# A nanobody against a predicted metal-binding protein

A glutamate stands at the centre of the target site, with four more along the same helix and a phenylalanine on a nearby loop. The target is a predicted metal-binding protein, possibly just one domain of it, and the binder is a nanobody.

Target sequence: MGMKIGILHCLEATKVCAGCGCLDAFNLKKGSFTEYAKDDVLAAYFTCNGCKKQNCASPKEDKGMIEKVKRLQSEGIDVVHVGVCCENADGGFCERIEEIVEMIELKGIQIKNRTHV

Starting nanobody: QVQLVESGGGLVQAGGSLRLSCAASGAVDSLRYMTWFRQAPGKEREFVAAVNLNYGSTTYLPSVKGRFTISRDNAKNTVYLQMSSLKPEDTAVYYCGGLLKSSISILSSVAYWGQGTQVTVSS

Computed backbone of the complex, before any changes:
């Protein structure tokens, strides 16, 4: 029985990103996915639901994000990779992404950096 | 390198309070979080609380939320864990941890650990 992997990526990036890099990386076991076996599956692909600069509610108060995290648990997601598009220019992460990662990790789901790199 | 030094542990009666301190020195600008973990004899080290050094947000183990408060003194590079309504099950060695800016995980990516400070809660 293979692992179930998820990818968390930036909503803003979806305006120009079709997801090809992340999906290719997973399908070909490249980038941050090199250690996965053929029977490991991509089982979740989801966004941060918005940006703080758009006056979005914090993730812990975002009913949509709360539901997504509950679903990750119920679907048995083992690991969520945080896409490169979630990183700030300085190599850090936006506050919303960091908060979402806290929500996921405290539910016992492993968190790893990056996708196609 | 970053060095973390805990202090403030001790013996306290159930229902009492205690404040732990963790002083950070060295390349502290490389840290994204400072955390508290604890380890009781025969158990695995358990996450207790974290403060994000960039955004100031805090996260707690559910069983301590409302009883423990993590805070920081920006001028002293020091993080505190204020513990109140202490219970015998809070007895453990408490460790300060530091997480690098390059890592997103708060549970599995602690880069620096302090030596620990003993907290003993008697009934």
């Amino acid at each position: 029985m293979g692992m179930k992997i998820g990818i968390l990526h930036c909503l803003e990036a979806t305006k120009v990103c079709a997801g090809c890099g992340c999906l290719d990386a997973f399908n070909l076991k490249k980038g941050s996915f090199t250690e996965y076996a053929k029977d490991d599956v991509l089982a979740a692909y989801f966004t941060c639901n918005g940006c703080k600069k758009q006056n979005c509610a914090s993730p812990k108060e975002d009913k949509g994000m709360i539901e997504k995290v509950k679903r990750l648990q119920s679907e048995g997601i083992d690991v969520v990779h945080v896409g490169v598009c979630c990183e700030n220019a300085d190599g850090g992460f936006c506050e919303r992404i960091e908060e979402i990662v806290e929500m996921i990790e405290l539910k016992g789901i492993q968190i790893k950096n990056r996708t196609h790199v | 390198q970053v060095q973390l030094v805990e202090s403030g542990g001790g013996l306290v009666q159930a229902g009492g309070s205690l404040r732990l301190s963790c002083a950070a020195s060295g390349a502290v600008d490389s840290l994204r979080y400072m955390t508290w973990f604890r380890q009781a004899p025969g158990k695995e080290r358990e996450f207790v609380a974290a403060v994000n050094l960039n955004y100031g947000s805090t996260t707690y183990l559910p069983s301590v939320k409302g009883r423990f408060t993590i805070s920081r003194d920006n001028a002293k590079n020091t993080v505190y864990l204020q513990m109140s309504s202490l219970k015998p099950e809070d007895t453990a060695v408490y460790y300060c941890g530091g997480l690098l800016k390059s890592s997103i995980s708060i549970l599995s990516s602690v880069a620096y650990w302090g030596q620990g400070t003993q907290v003993t809660v008697s009934s």

The central glutamate is target E98, accompanied by E95, E99, E102 and E105. Numbering is sequential along each chain and follows no antibody scheme. All structures and effects on binding here are computed, not measured. Mutations are always in the nanobody, and each mutant is made from and compared with the reference, the best design so far.

## CDR2 and CDR3 along the helix

Problem. Would Y55L/S105M be predicted to give a better binder?

Solution. No, a far worse one. Y55 in CDR2 lies against target C94, E95 and E98 and hydrogen-bonds to the backbone of target F93 and E95, while S105 in CDR3 hydrogen-bonds to target E105. Both mutations remove a hydroxyl, and the mutant has no reliable placement. Either could be responsible.

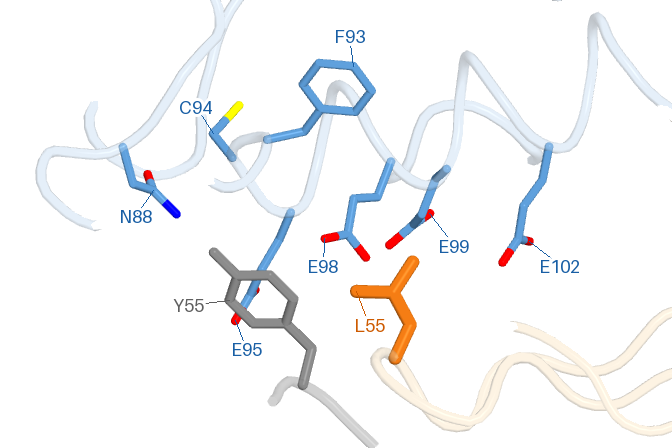
Y55L near target F93, E95 and E98, with the old side chain gray, the new one orange and target residues blue. Throughout, dashed lines are the polar contacts of just the one model drawn; the discussion ignores those that don't recur across predictions.

Problem. With I104G, is the nanobody expected to become less sticky?

Solution. Yes, much less. I104 in CDR3 rests on target V82, F93, E98 and V101, a largely hydrophobic patch. Glycine offers no side chain to cover it, which may be why this mutant finds no convincing binding position.

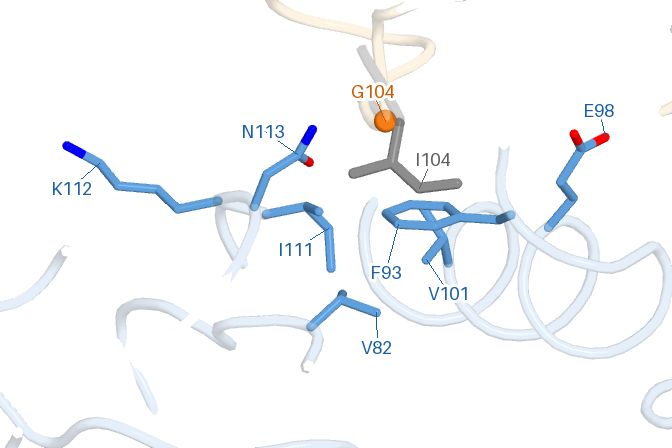
I104G with target V82, F93, E98 and V101.

Problem. Is L107S predicted to bind more strongly than the reference?

Solution. No, far more weakly. L107 in CDR3 leans on target E105 and L106, and its backbone hydrogen-bonds to that glutamate. Serine is probably too small to supply the same packing, and the complex becomes uncertain.

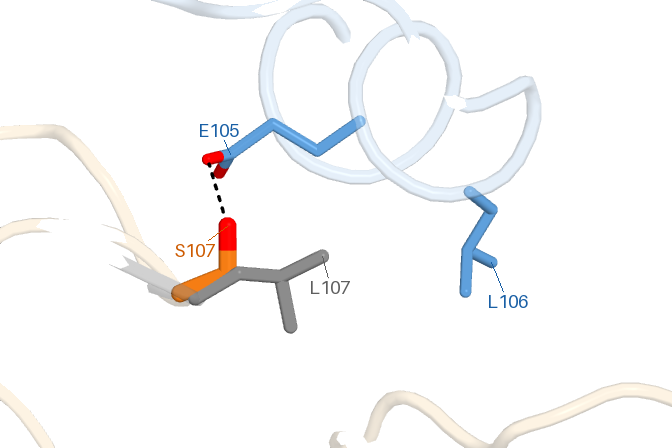
L107S with target E105 and L106.

Problem. Is Y55R likely to reinforce the interaction?

Solution. Yes, it is predicted to. Arginine gives up the tyrosine's hydrogen bonds to the target backbone but still lies against target E95, and it forms salt bridges with target E98, E99 and E102. A long, positive side chain plausibly suits this acidic cluster, even though binder L107 loses touch with target L106. This mutant becomes the reference.

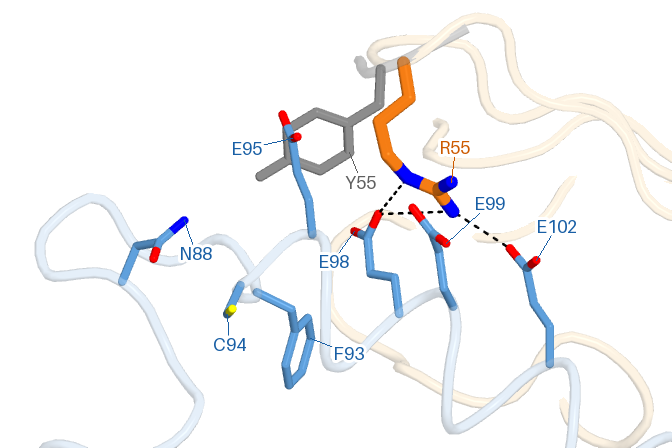
Y55R with target E95, E98, E99 and E102.

Problem. Should T59L/S105H be expected to bind worse than the reference?

Solution. Yes, worse. In CDR2, leucine keeps T59's contact with target L106 but can only rest against target E102, where threonine made a hydrogen bond. Binder H105 leaves target E105 to touch target I111 and bond to its backbone. Binder S102 also loses its backbone bond to target N113. The forfeited glutamate bonds may matter, but the two mutations cannot be separated.

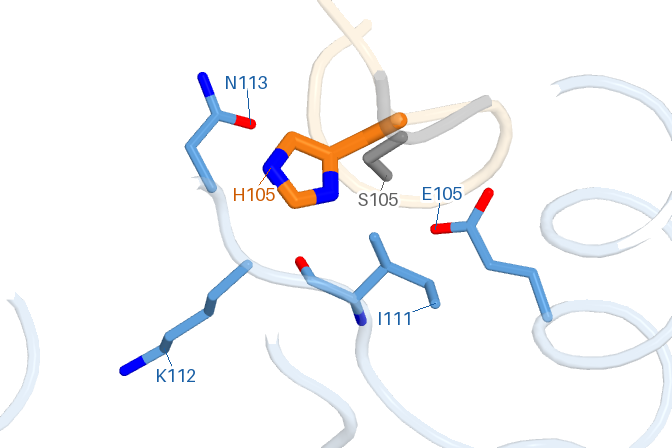
S105H with target E105, I111 and N113.

Problem. With R55 in place, is predicted binding diminished by I104G?

Solution. No, it is about the same. Glycine only grazes target F93, V101, I111 and N113, and binder L107 loses its backbone bond to target E105. The salt bridges of R55 may now hold the complex well enough to tolerate a previously very costly mutation. The reference keeps I104.

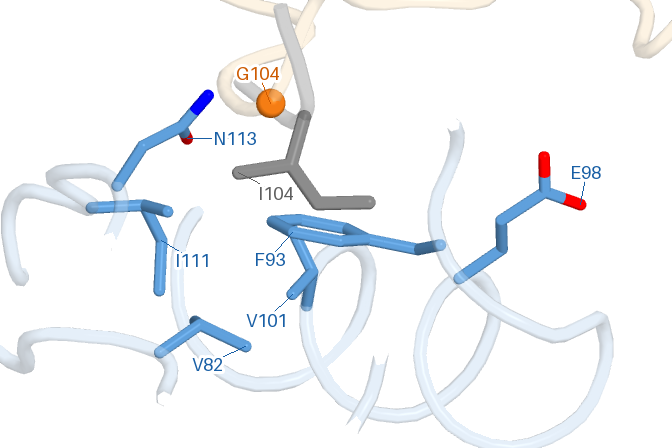
I104G with target V82, F93, V101 and N113.

Problem. Would R55F/L107K be predicted to give a better binder?

Solution. No, a far worse one, without a dependable docking position. Phenylalanine cannot make the salt bridges of R55, and lysine replaces the leucine resting on target E105. A positive charge at binder position 107 apparently does not make up for what is lost.

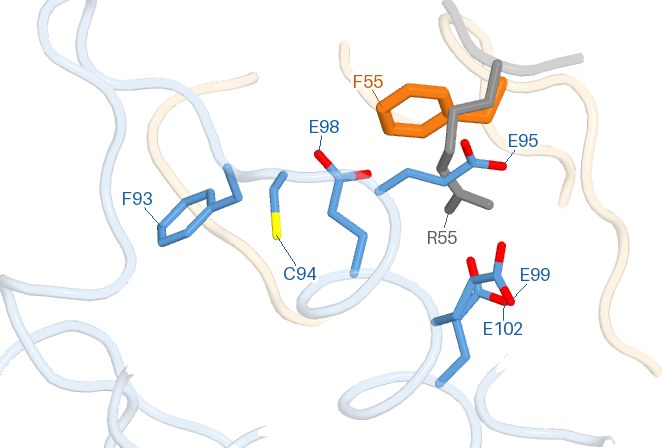
R55F with target E95, E98, E99 and E102.

## The loop and strand beside the helix

Problem. With S103A, is the nanobody expected to become less sticky?

Solution. No, it is predicted to be stickier. S103 in CDR3 only brushes target F93 and N113, and alanine brushes F93 alone. Binder I104 even loses its backbone bond to target N113, so the contacts do not explain the gain. S103A joins Y55R in the reference.

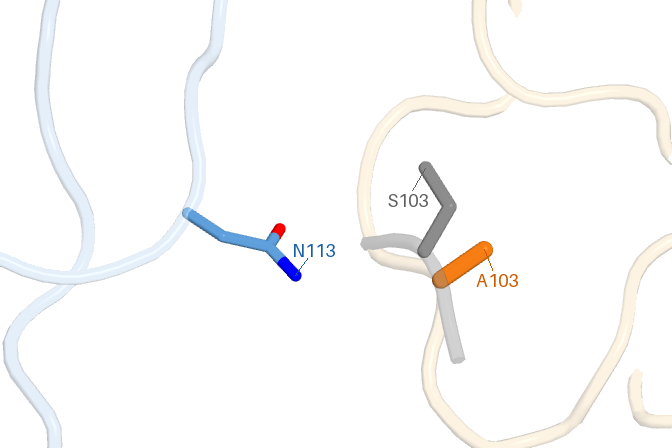
S103A beside target N113.

Problem. Is R32K/S102Y predicted to bind more strongly than the reference?

Solution. No, more weakly. Lysine preserves the salt bridge from CDR1 to target E98. In CDR3, tyrosine settles against target G91, the backbone bond from S102 to target N113 disappears, and binder I104 leaves target E98. The larger change is in CDR3, though neither mutation is tested alone.

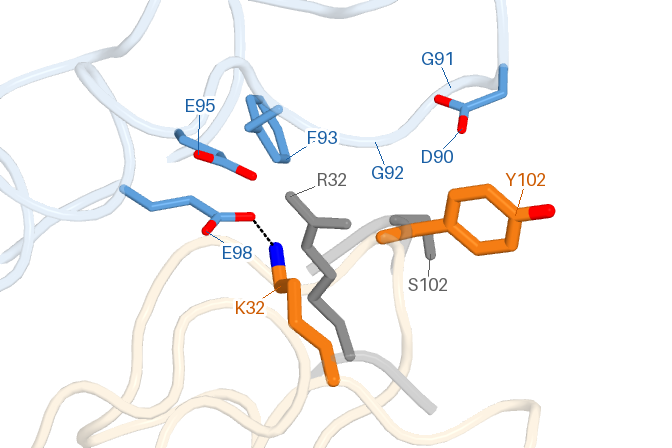
R32K/S102Y with target G91, F93 and E98.

## Around the central glutamate

Problem. Is R32D/L107N likely to reinforce the interaction?

Solution. No, it is predicted to undermine it severely, leaving no trustworthy complex. Aspartate puts a negative charge where R32 pairs with target E98, and asparagine replaces the leucine against target E105. Repulsion and poorer packing could both contribute.

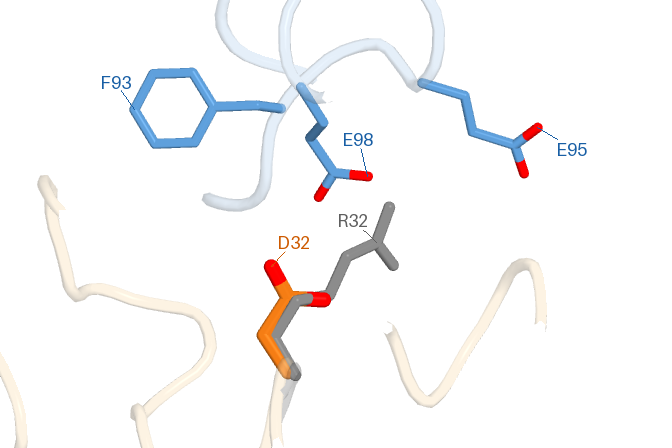
R32D overlaid on the reference complex, with target F93, E95 and E98.

Problem. Should N52K/S105V be expected to bind worse than the reference?

Solution. Yes, far worse, and its placement is uncertain. N52 in CDR2 hydrogen-bonds to target E98, while S105 bonds to target E105 and touches target I111. Valine has no hydroxyl, and lysine, despite its complementary charge, may be too long for the asparagine's place. Their separate effects are unknown.

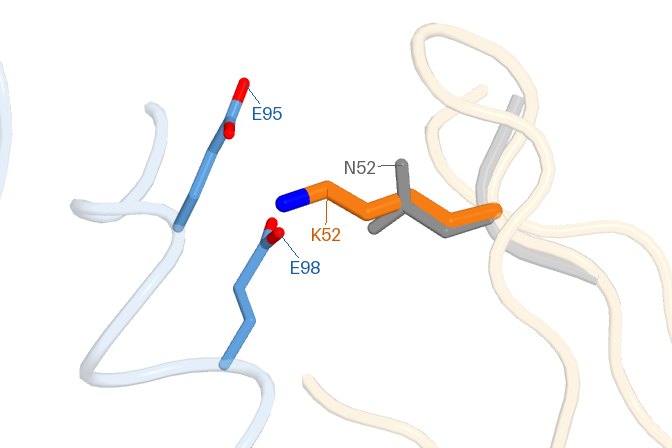
N52K overlaid on the reference complex, with target E95 and E98.

Problem. Is predicted binding diminished by R55I?

Solution. Yes, greatly. Isoleucine still rests on target E95, but the salt bridges to target E98, E99 and E102 vanish, as does the backbone bond from binder S102 to target N113. This single mutation suggests that packing is a poor substitute for charge here.

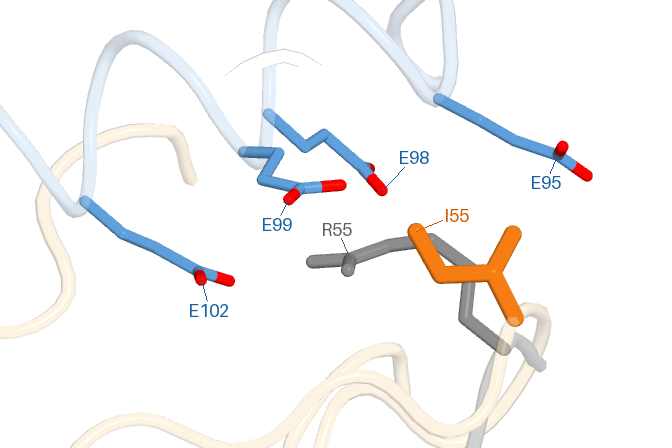
R55I with target E95, E98, E99 and E102.

## The flanks of CDR3

Problem. Would K101H be predicted to give a better binder?

Solution. No, a worse one. K101 in CDR3 hydrogen-bonds to the backbone of target D90, whereas histidine merely skims target G91, G92 and F93. Shorter and mostly uncharged, it probably cannot reach the loop as lysine does.

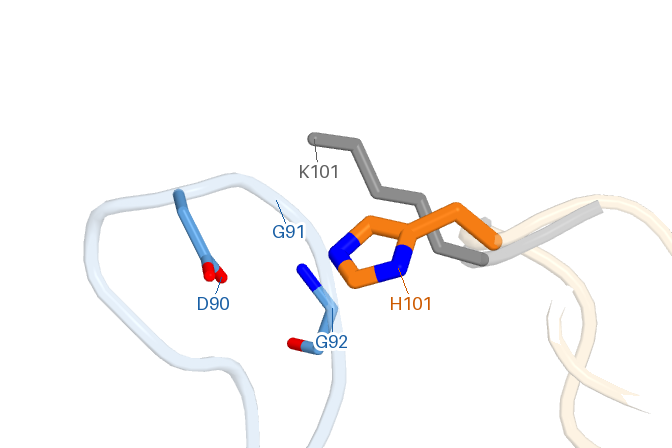
K101H with target D90, G91 and G92.

Problem. With L107I, is the nanobody expected to become less sticky?

Solution. No, about equally sticky. Isoleucine keeps the packing against target E105, although the backbone hydrogen bond to it is lost. A similar hydrophobic side chain seems sufficient. The reference retains L107.

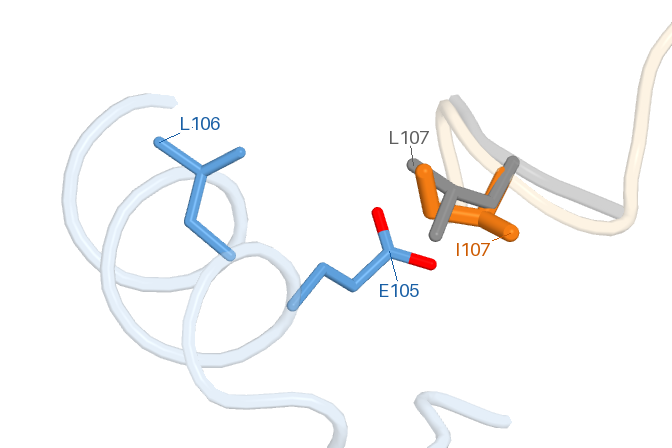
L107I with target E105 and L106.

## CDR1 and CDR2 over the glutamates

Problem. Is R55Y, which restores the starting residue, predicted to bind more strongly than the reference?

Solution. No, far more weakly. Tyrosine again lies against target C94, E95 and E98 and bonds to the backbone of target E95. Binder R32, T58 and T59 gain contacts too, yet these apparently cannot replace the arginine's salt bridges.

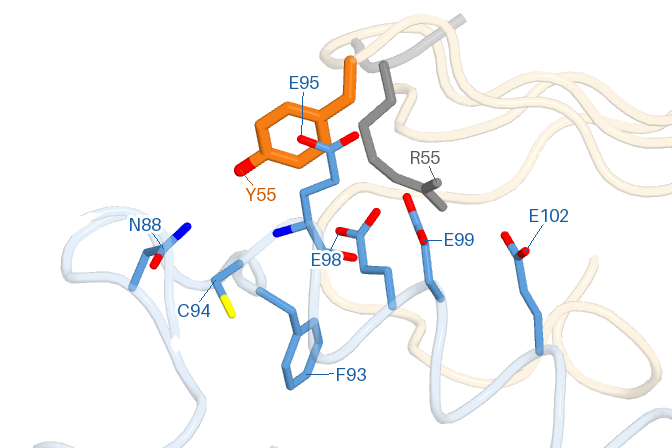
R55Y with target C94, E95, E98 and E102.

Problem. Is Y33R/S57R likely to reinforce the interaction?

Solution. Yes, it is predicted to. In CDR1, R33 turns the tyrosine's hydrogen bond with target E102 into a salt bridge and lies against target E98. In CDR2, where S57 had no lasting contact, R57 rests on target E95 and E99 and pairs with target E95, E98 and E102. Binder R55 gives up its bridges to target E98 and E102, so the arginines partly trade roles. Fuller coverage of the acidic helix probably explains the gain, which belongs to the pair. Both mutations enter the reference.

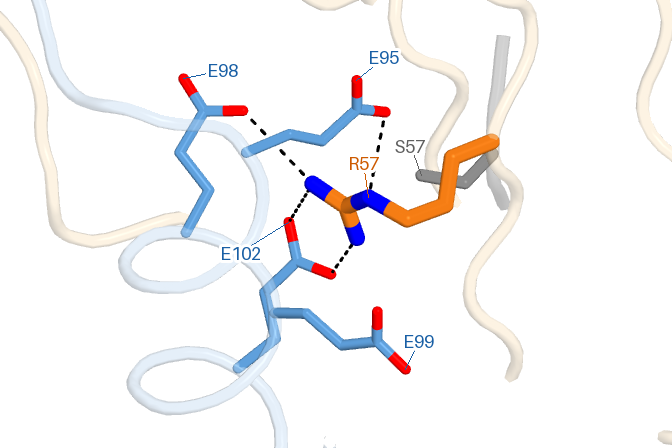
S57R with target E95, E98, E99 and E102.

## CDR3 at the end of the helix

Problem. Should I106H be expected to bind worse than the reference?

Solution. Yes, far worse. I106 in CDR3 rests on target E102 and bonds through its backbone to target E105. Histidine keeps both contacts and adds others with target E98 and V101. However, binder R32 loses a bond to the backbone of target F93, framework F47 leaves target L106, and binder R57 approaches the like-charged target K60. The ring may gain its contacts by displacing the rest of the interface.

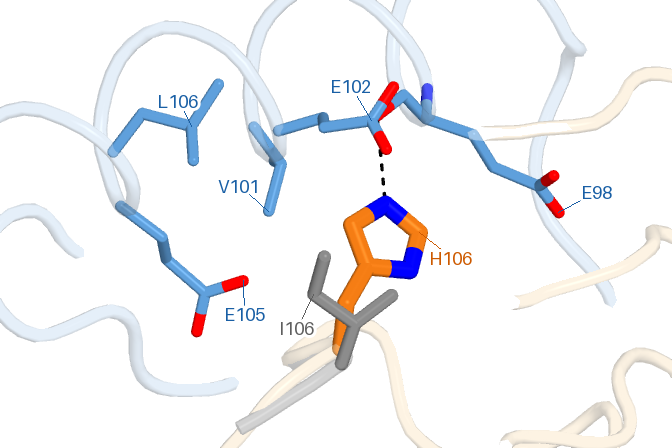
I106H with target E98, V101, E102 and E105.

Problem. With R33 and R57 in place, is predicted binding diminished by L107S?

Solution. Yes, though less severely than in the starting design. Serine keeps the backbone bond to target E105 and adds one from its side chain, but the leucine's packing is gone, and binder R57 no longer rests on target E95. The extra hydrogen bond seems not to repay the lost nonpolar contact.

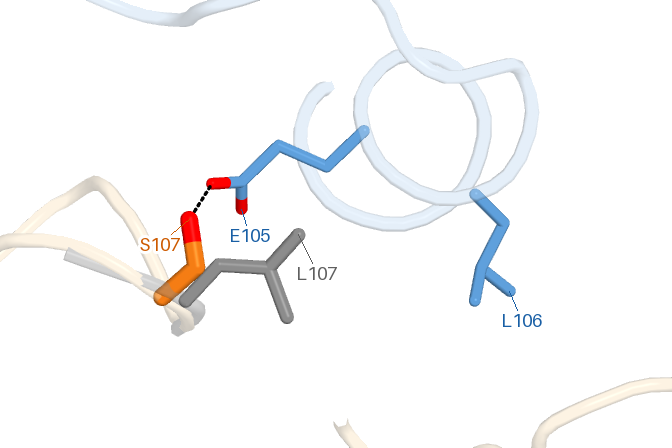
L107S with target E105 and L106.

Problem. Would S105F/L107M be predicted to give a better binder?

Solution. No, a far worse one, with no credible binding position. Phenylalanine removes the serine's hydrogen bond to target E105 and may crowd target I111, while methionine replaces the leucine against target E105. Methionine is a fairly conservative change, which points toward S105F without isolating it.

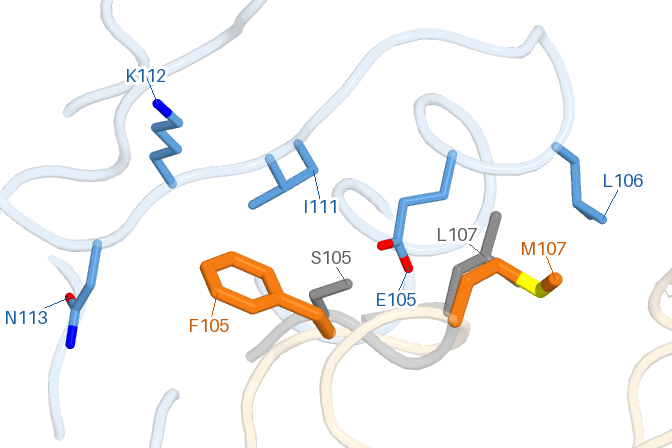
S105F/L107M with target E105, L106 and I111.

## What this target wants

The best design is Y33R/Y55R/S57R/S103A, predicted to bind far better than the start, with a confidently modelled interface.

Final nanobody: QVQLVESGGGLVQAGGSLRLSCAASGAVDSLRRMTWFRQAPGKEREFVAAVNLNRGRTTYLPSVKGRFTISRDNAKNTVYLQMSSLKPEDTAVYYCGGLLKSAISILSSVAYWGQGTQVTVSS

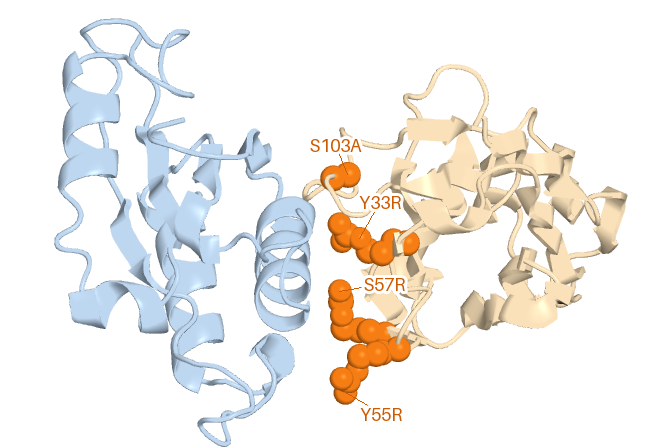
The final complex, with the target pale blue, the nanobody pale orange and side chains that differ from the start as orange spheres.

The predictions favor arginines in CDR1 and CDR2 facing the target's acidic helix. In the final model, binder R32, R33 and R57 supply salt bridges to target E95, E98 and E102. R55, clearly preferred to tyrosine or isoleucine before R33 and R57 arrive, now rests on target E95. Added positive charge is no guarantee, since the mutants carrying N52K or L107K both fare badly in the predictions.

They also favor keeping the short polar binder residues N52, T59 and S105, which hydrogen-bond to target E98, E102 and E105 respectively, although each is changed only in double mutants. CDR3 does best with lysine at 101, alanine at 103, isoleucine at 106 and leucine or isoleucine at 107. Binder I104 covers target F93 and V101, but appears less critical once R55 is present.

The predictions argue against histidine at binder positions 101 and 106 and serine at 107, and, less conclusively, against an acid at 32 or a larger side chain at 105.